Interviewer: What is the target, and where does the binder sit?

Designer: It is an EF-hand domain-containing protein. The site is a largely hydrophobic surface formed by several helices, bordered by an acidic loop. All structures and binding effects here come from prediction, not from laboratory measurement.

Interviewer: The target sequence is: MIKGRLKNGFDIILQDEAVDDFEVFEALCDLEGDDADMKQILFIYRRLLGKEQYEALKAYLTEKDGRISLTEMMEILEEILGMSNETKNS

The starting design, an 89-residue minibinder, is: DSEEERLRIRIAQVLGFVDSLERHIRRIERKLRRGESFRKLRLKIHNGRIAALLTMLIYSDLPEEYNRLLDRVEEGFDAVEEAVDEAEQ

A model of the two together, with the target as the first chain:
Amino acid sequence: MIKGRLKNGFDIILQDEAVDDFEVFEALCDLEGDDADMKQILFIYRRLLGKEQYEALKAYLTEKDGRISLTEMMEILEEILGMSNETKNS
Amino acid sequence: DSEEERLRIRIAQVLGFVDSLERHIRRIERKLRRGESFRKLRLKIHNGRIAALLTMLIYSDLPEEYNRLLDRVEEGFDAVEEAVDEAEQ
Repeated sequence: MIKGRLKNGFDIILQDEAVDDFEVFEALCDLEGDDADMKQILFIYRRLLGKEQYEALKAYLTEKDGRISLTEMMEILEEILGMSNETKNS
Repeated sequence: DSEEERLRIRIAQVLGFVDSLERHIRRIERKLRRGESFRKLRLKIHNGRIAALLTMLIYSDLPEEYNRLLDRVEEGFDAVEEAVDEAEQ
């Protein structure tokens, strides 16, 4: 279990087994295409955070900024994955 | 044995992803030269960075040399993003 705080102030909890998932692997394979399908990004997001945290993050961003930009969501996912990699690397 | 075969398969998978990501970087460089939208190029860069980070996470159990390959991929995305930044200014 990994606990962290995003740069925007939102607290997250990641379960270690979130990336030991065949459907996440399938989503990664689909990202190899020339045009990324936003569905794959959203799927990875929901799988890593779980439904409740994902919805809470969106609500937090909407309350704070009034809107949610696509670029911001992608940057946040990069932050989440970077945080996870730092914890798993020894 | 089956453990050695499973490891061999996982190594082949990560090498395949590294190769695919390096091709993605070169594709972005070509599109930049052809004048593709900076917004579209930045989205492709973000997509590639996410794929590289996810690959690193999924294969974190492999020897560190494979992490270094993915670090080099990340450096490639840094370089192409910098080129897009300069072109946009």

What does the substitution R49Q do?

Designer: Predicted affinity falls sharply. R49, on binder helix 2, lies against target E78, and with glutamine the binder has no reliable placement. The positive charge may be needed beside that acidic side chain.

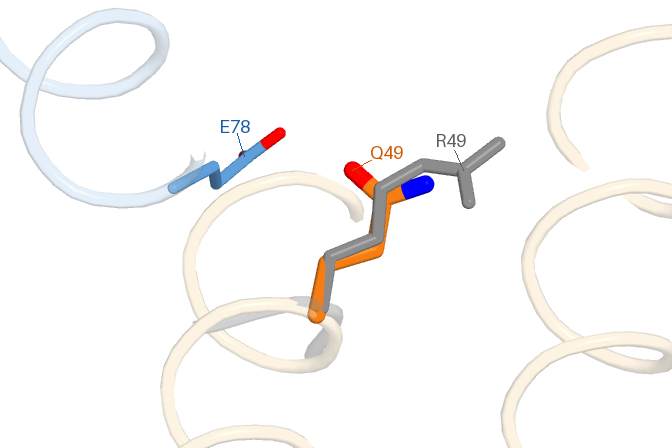
R49Q beside target E78, with the old side chain gray, the new one orange and target residues blue. Dashes in these pictures mark polar contacts in a single prediction; the text counts only contacts that most of the models share.

Interviewer: And H24R, on helix 1?

Designer: It ranks better and becomes the current lead. Histidine only grazes target D34, whereas arginine hydrogen-bonds to the backbone of target L31, plausibly thanks to its longer reach. Elsewhere, binder N67 gains a hydrogen bond to target N89.

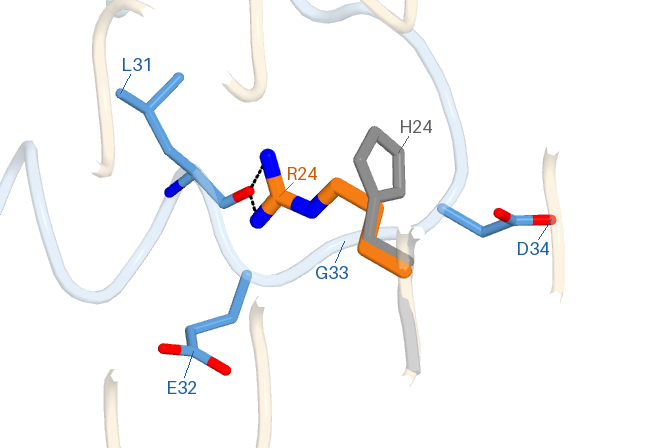
H24R with target L31, E32, G33 and D34.

Interviewer: Building on that, how does N47I+L53D fare?

Designer: Far behind in the prediction. On helix 2, isoleucine settles against target I41, which asparagine only brushed. Position 53 loses its contact with target E78, and binder K44 loses its hydrogen bond to the target D34 backbone. Aspartate probably sits badly between the target's acidic E78 and nonpolar L81, though either substitution could be responsible.

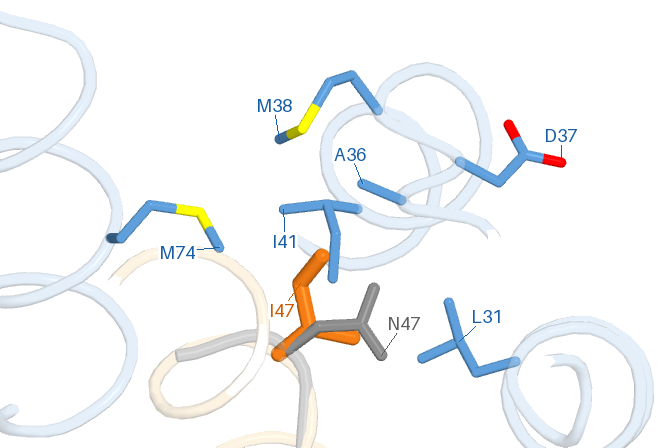
N47I among target L31, A36, I41 and M74.

Interviewer: What about L53H+T55Y?

Designer: Computed binding goes down steeply, and no dependable complex emerges. Binder L53 had rested on target E78 and L81, while T55 hardly reached target L28. Histidine may be too polar or tyrosine too bulky; this step cannot separate them.

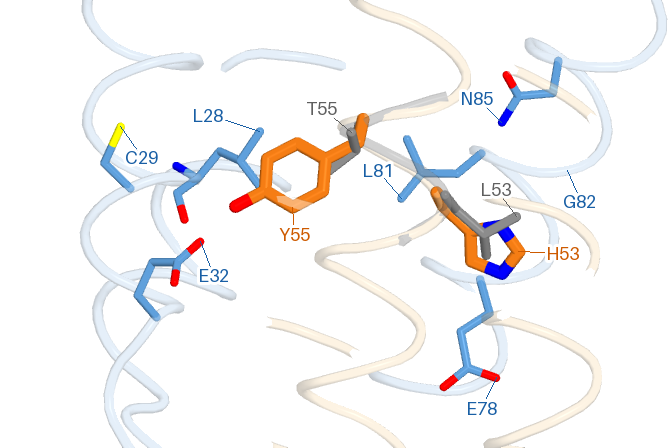
L53H+T55Y laid onto the earlier design's pose, near target L28, E32, E78 and L81.

Interviewer: How does L54Y do on its own?

Designer: It ranks far worse. The leucine nestles among target V24, L28 and I44. Tyrosine picks up target F25 and L81 but loses I44, and binder F17 and N67 lose their contacts with target E32 and N89. This hydrophobic recess seems unable to take a large, polar-tipped ring without disturbing the fit.

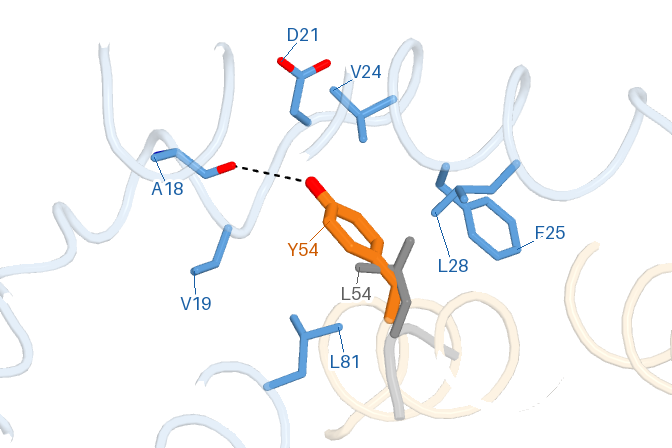
L54Y among target V24, F25, L28 and L81.

Interviewer: And L43Y+L57Y, toward opposite ends of helix 2?

Designer: Predicted affinity falls. Y43 keeps target L70, adds M74 and hydrogen-bonds to the A36 backbone. Y57 trades packing against target V19 and N85 for A18 and L48. Binder R24 and I58 also gain contacts, while K44 loses its backbone bond. With so much gained, the contacts don't readily explain the decline.

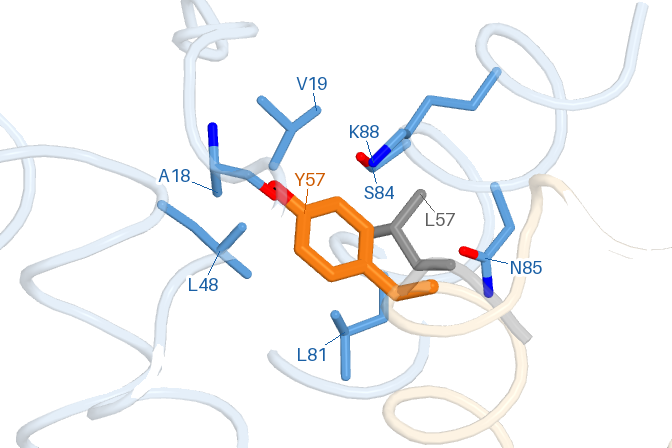
L57Y with target A18, V19, L48, N85 and K88.

Interviewer: What happens with R49G+L57I?

Designer: The pair comes out far behind, with the binder's position left uncertain. Glycine removes the side chain that met target E78 and may loosen the helix. Isoleucine reshapes a residue that lay along target V19, S84, N85 and K88. Given R49Q, losing arginine might be enough.

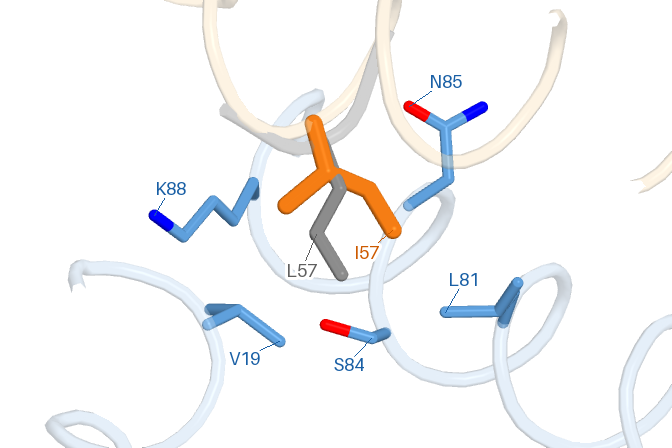
L57I near target V19, S84, N85 and K88.

Interviewer: How about L53G+A83M?

Designer: Computed binding drops a long way, again without a trustworthy pose. Binder A83, on helix 3, had no lasting contact with the target, so the likelier cause is stripping away the leucine that covered target L81. That remains an inference, since both change together.

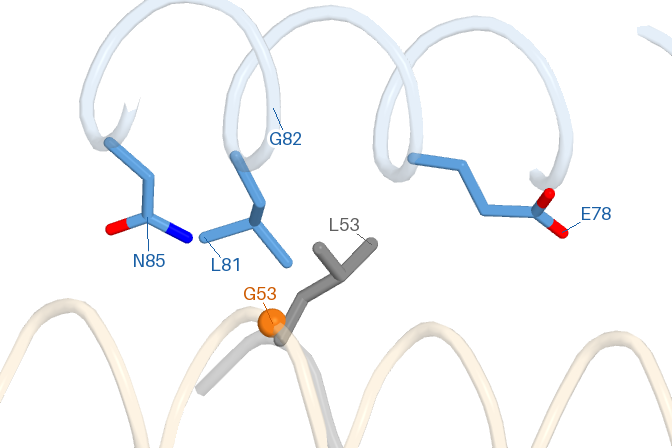
L53G opposite target E78, L81, G82 and N85.

Interviewer: What does N47K+N67K give?

Designer: It ranks about level, so the current lead stays. Lysine 47, like the asparagine, only skims the target's loop and M74. Binder positions 67 and 44 lose their hydrogen bonds to target N89 and D34, while binder I58 gains contact with target L28. Those bonds appear dispensable, or their loss is offset.

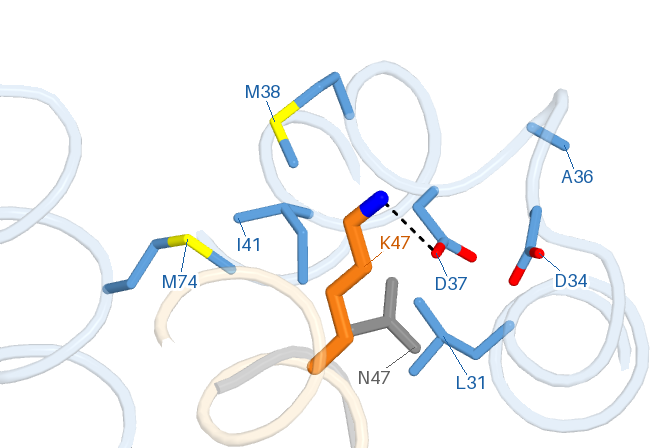
N47K near target D34, D37 and M74.

Interviewer: And I11T+K44R?

Designer: Predicted affinity rises, and both substitutions carry forward. Position 11, on helix 1, stays clear of the target. R44 replaces lysine's backbone bond with a salt bridge to target D35 and lies against D35 and A36. Binder R24 and N47 also engage target D35, although binder R27 loses its salt bridge to target D34. Arginine's broad charged group plausibly suits this acidic loop, but its effect isn't isolated.

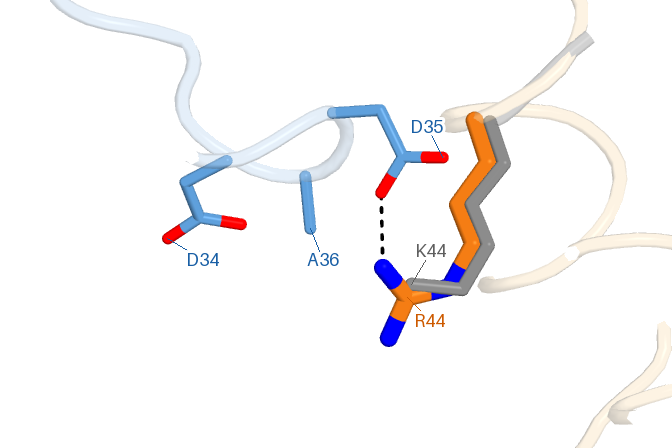
K44R beside target D34, D35 and A36.

Interviewer: Where does E29R+Y59F land?

Designer: Ahead in the prediction, making it the current lead. Binder position 29 has no steady contact before or after. At 59, tyrosine scarcely met target F25, but phenylalanine packs against it, as binder I58 now does. Binder R44 adds a salt bridge to target D34. Dropping the hydroxyl may let the rings fit together, though E29R could also help by complementing the target's negative charge.

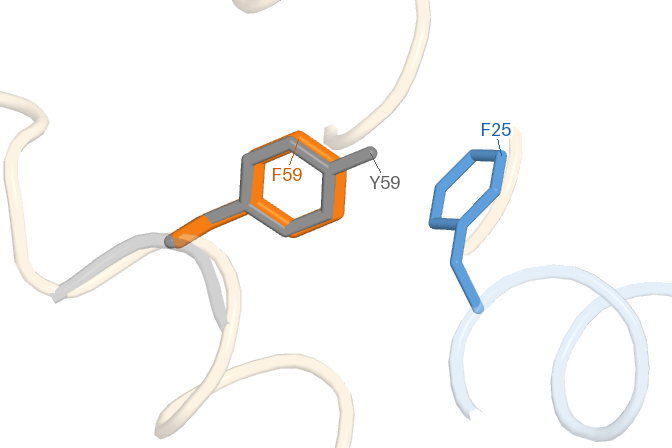
Y59F beside target F25.

Interviewer: What comes of N47Q+L54M?

Designer: It ranks much worse. The longer glutamine shifts its backbone hydrogen bond from target D35 to A36, and its packing from D35 and I41 to M74. Methionine keeps target L28 and L81 but loses V24 and I44. Binder R44 also gives up its bridge to target D34. Both the loop and the recess seem less well fitted.

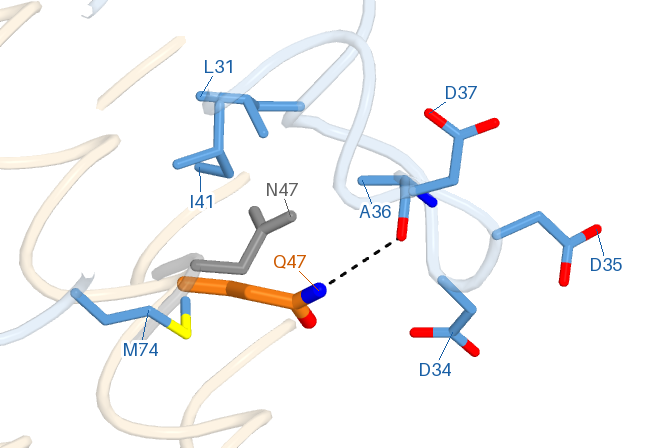
N47Q with target D35, A36, I41 and M74.

Interviewer: And K40L+H46Q, both on helix 2?

Designer: Predicted affinity falls a great deal. Leucine barely reaches target A36, where lysine had rested. Glutamine keeps target M74 but loses histidine's contact with E75 and hydrogen bond to E78. The bridge from binder R44 to target D34 goes too. Either substitution could weaken the match to these acidic patches.

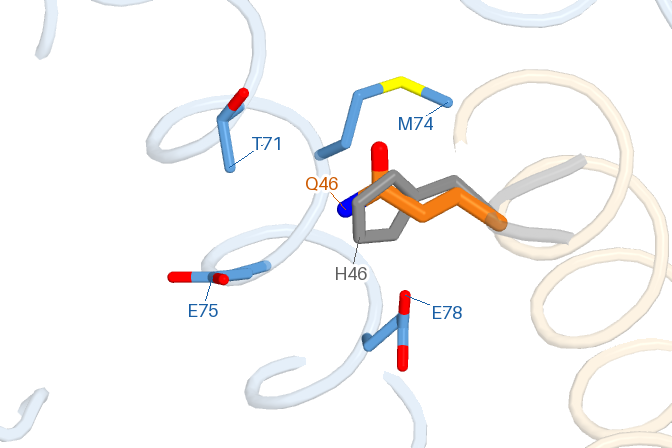
H46Q facing target T71, M74, E75 and E78.

Interviewer: What is the effect of F59L?

Designer: Computed binding goes down heavily. Leucine fails to hold target F25, and binder K40, R44 and N47 lose contacts at the acidic loop. Being hydrophobic is apparently insufficient here; the phenyl ring may help seat the whole helix.

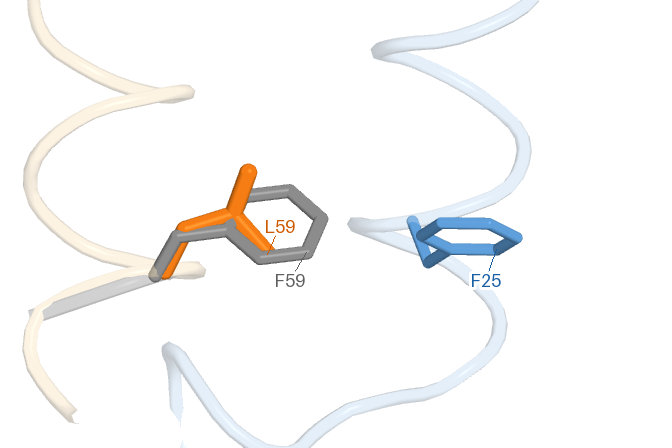
F59L beside target F25.

Interviewer: How does L43F+F59M compare?

Designer: It comes out far behind the current lead. Position 43 leaves target L70 for M38 and M74, methionine only grazes target F25, and binder R44 loses its salt bridge to target D35. This fits a preference for phenylalanine at 59, though extra bulk at 43 may contribute.

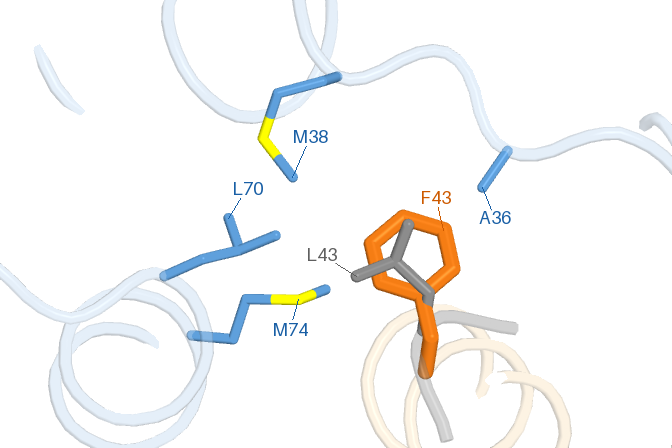
L43F among target A36, M38, L70 and M74.

Interviewer: And I50Y+T55F?

Designer: That step ranks far worse, with no convincing bound arrangement. Binder I50 had been enclosed by target I41, M74, L77 and E78, where tyrosine may not fit. A ring at 55, near target L28, could also crowd the interface.

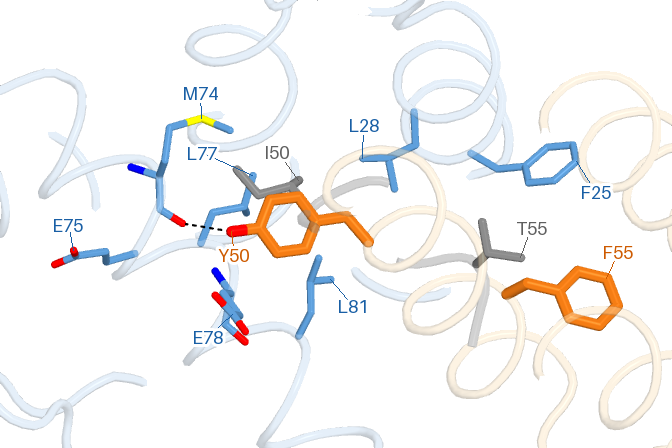
I50Y+T55F with target F25, L28, M74, L77 and E78.

Interviewer: Which design is best overall?

Designer: The one carrying I11T+H24R+E29R+K44R+Y59F. It ranks far better than the start, and its interface is confidently predicted. Its sequence is: DSEEERLRIRTAQVLGFVDSLERRIRRIRRKLRRGESFRKLRLRIHNGRIAALLTMLIFSDLPEEYNRLLDRVEEGFDAVEEAVDEAEQ

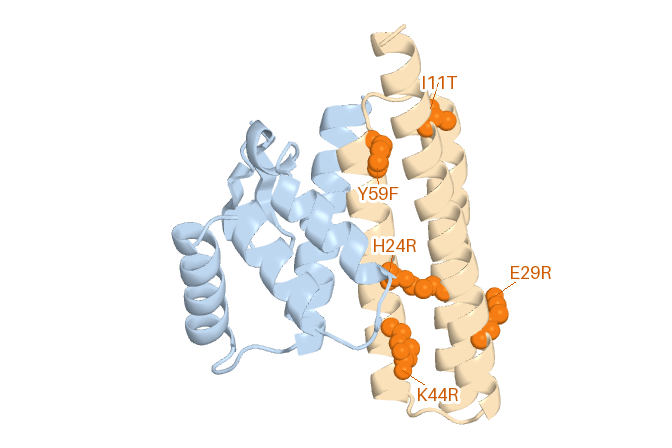
The whole final complex, with the target pale blue, the binder pale orange and side chains that differ from the start as orange spheres.

Interviewer: So what does this target want from a binder?

Designer: The predictions favor an interface carried by helix 2, with aliphatic side chains at binder L43, I50, L53, L54 and L57 along the target's hydrophobic surface. Phenylalanine at 59 joins binder F17 and I58 against target F25. Around this core, they favor arginines at 24 and 44 by the acidic loop, and binder H46 and R49 beside target E78.

They disfavor glutamine at 49, tyrosine at 54 and leucine at 59, each shown singly. Paired substitutions suggest, less firmly, avoiding aromatic rings at 43, 50, 55 and 57, and polar residues or glycine at 53.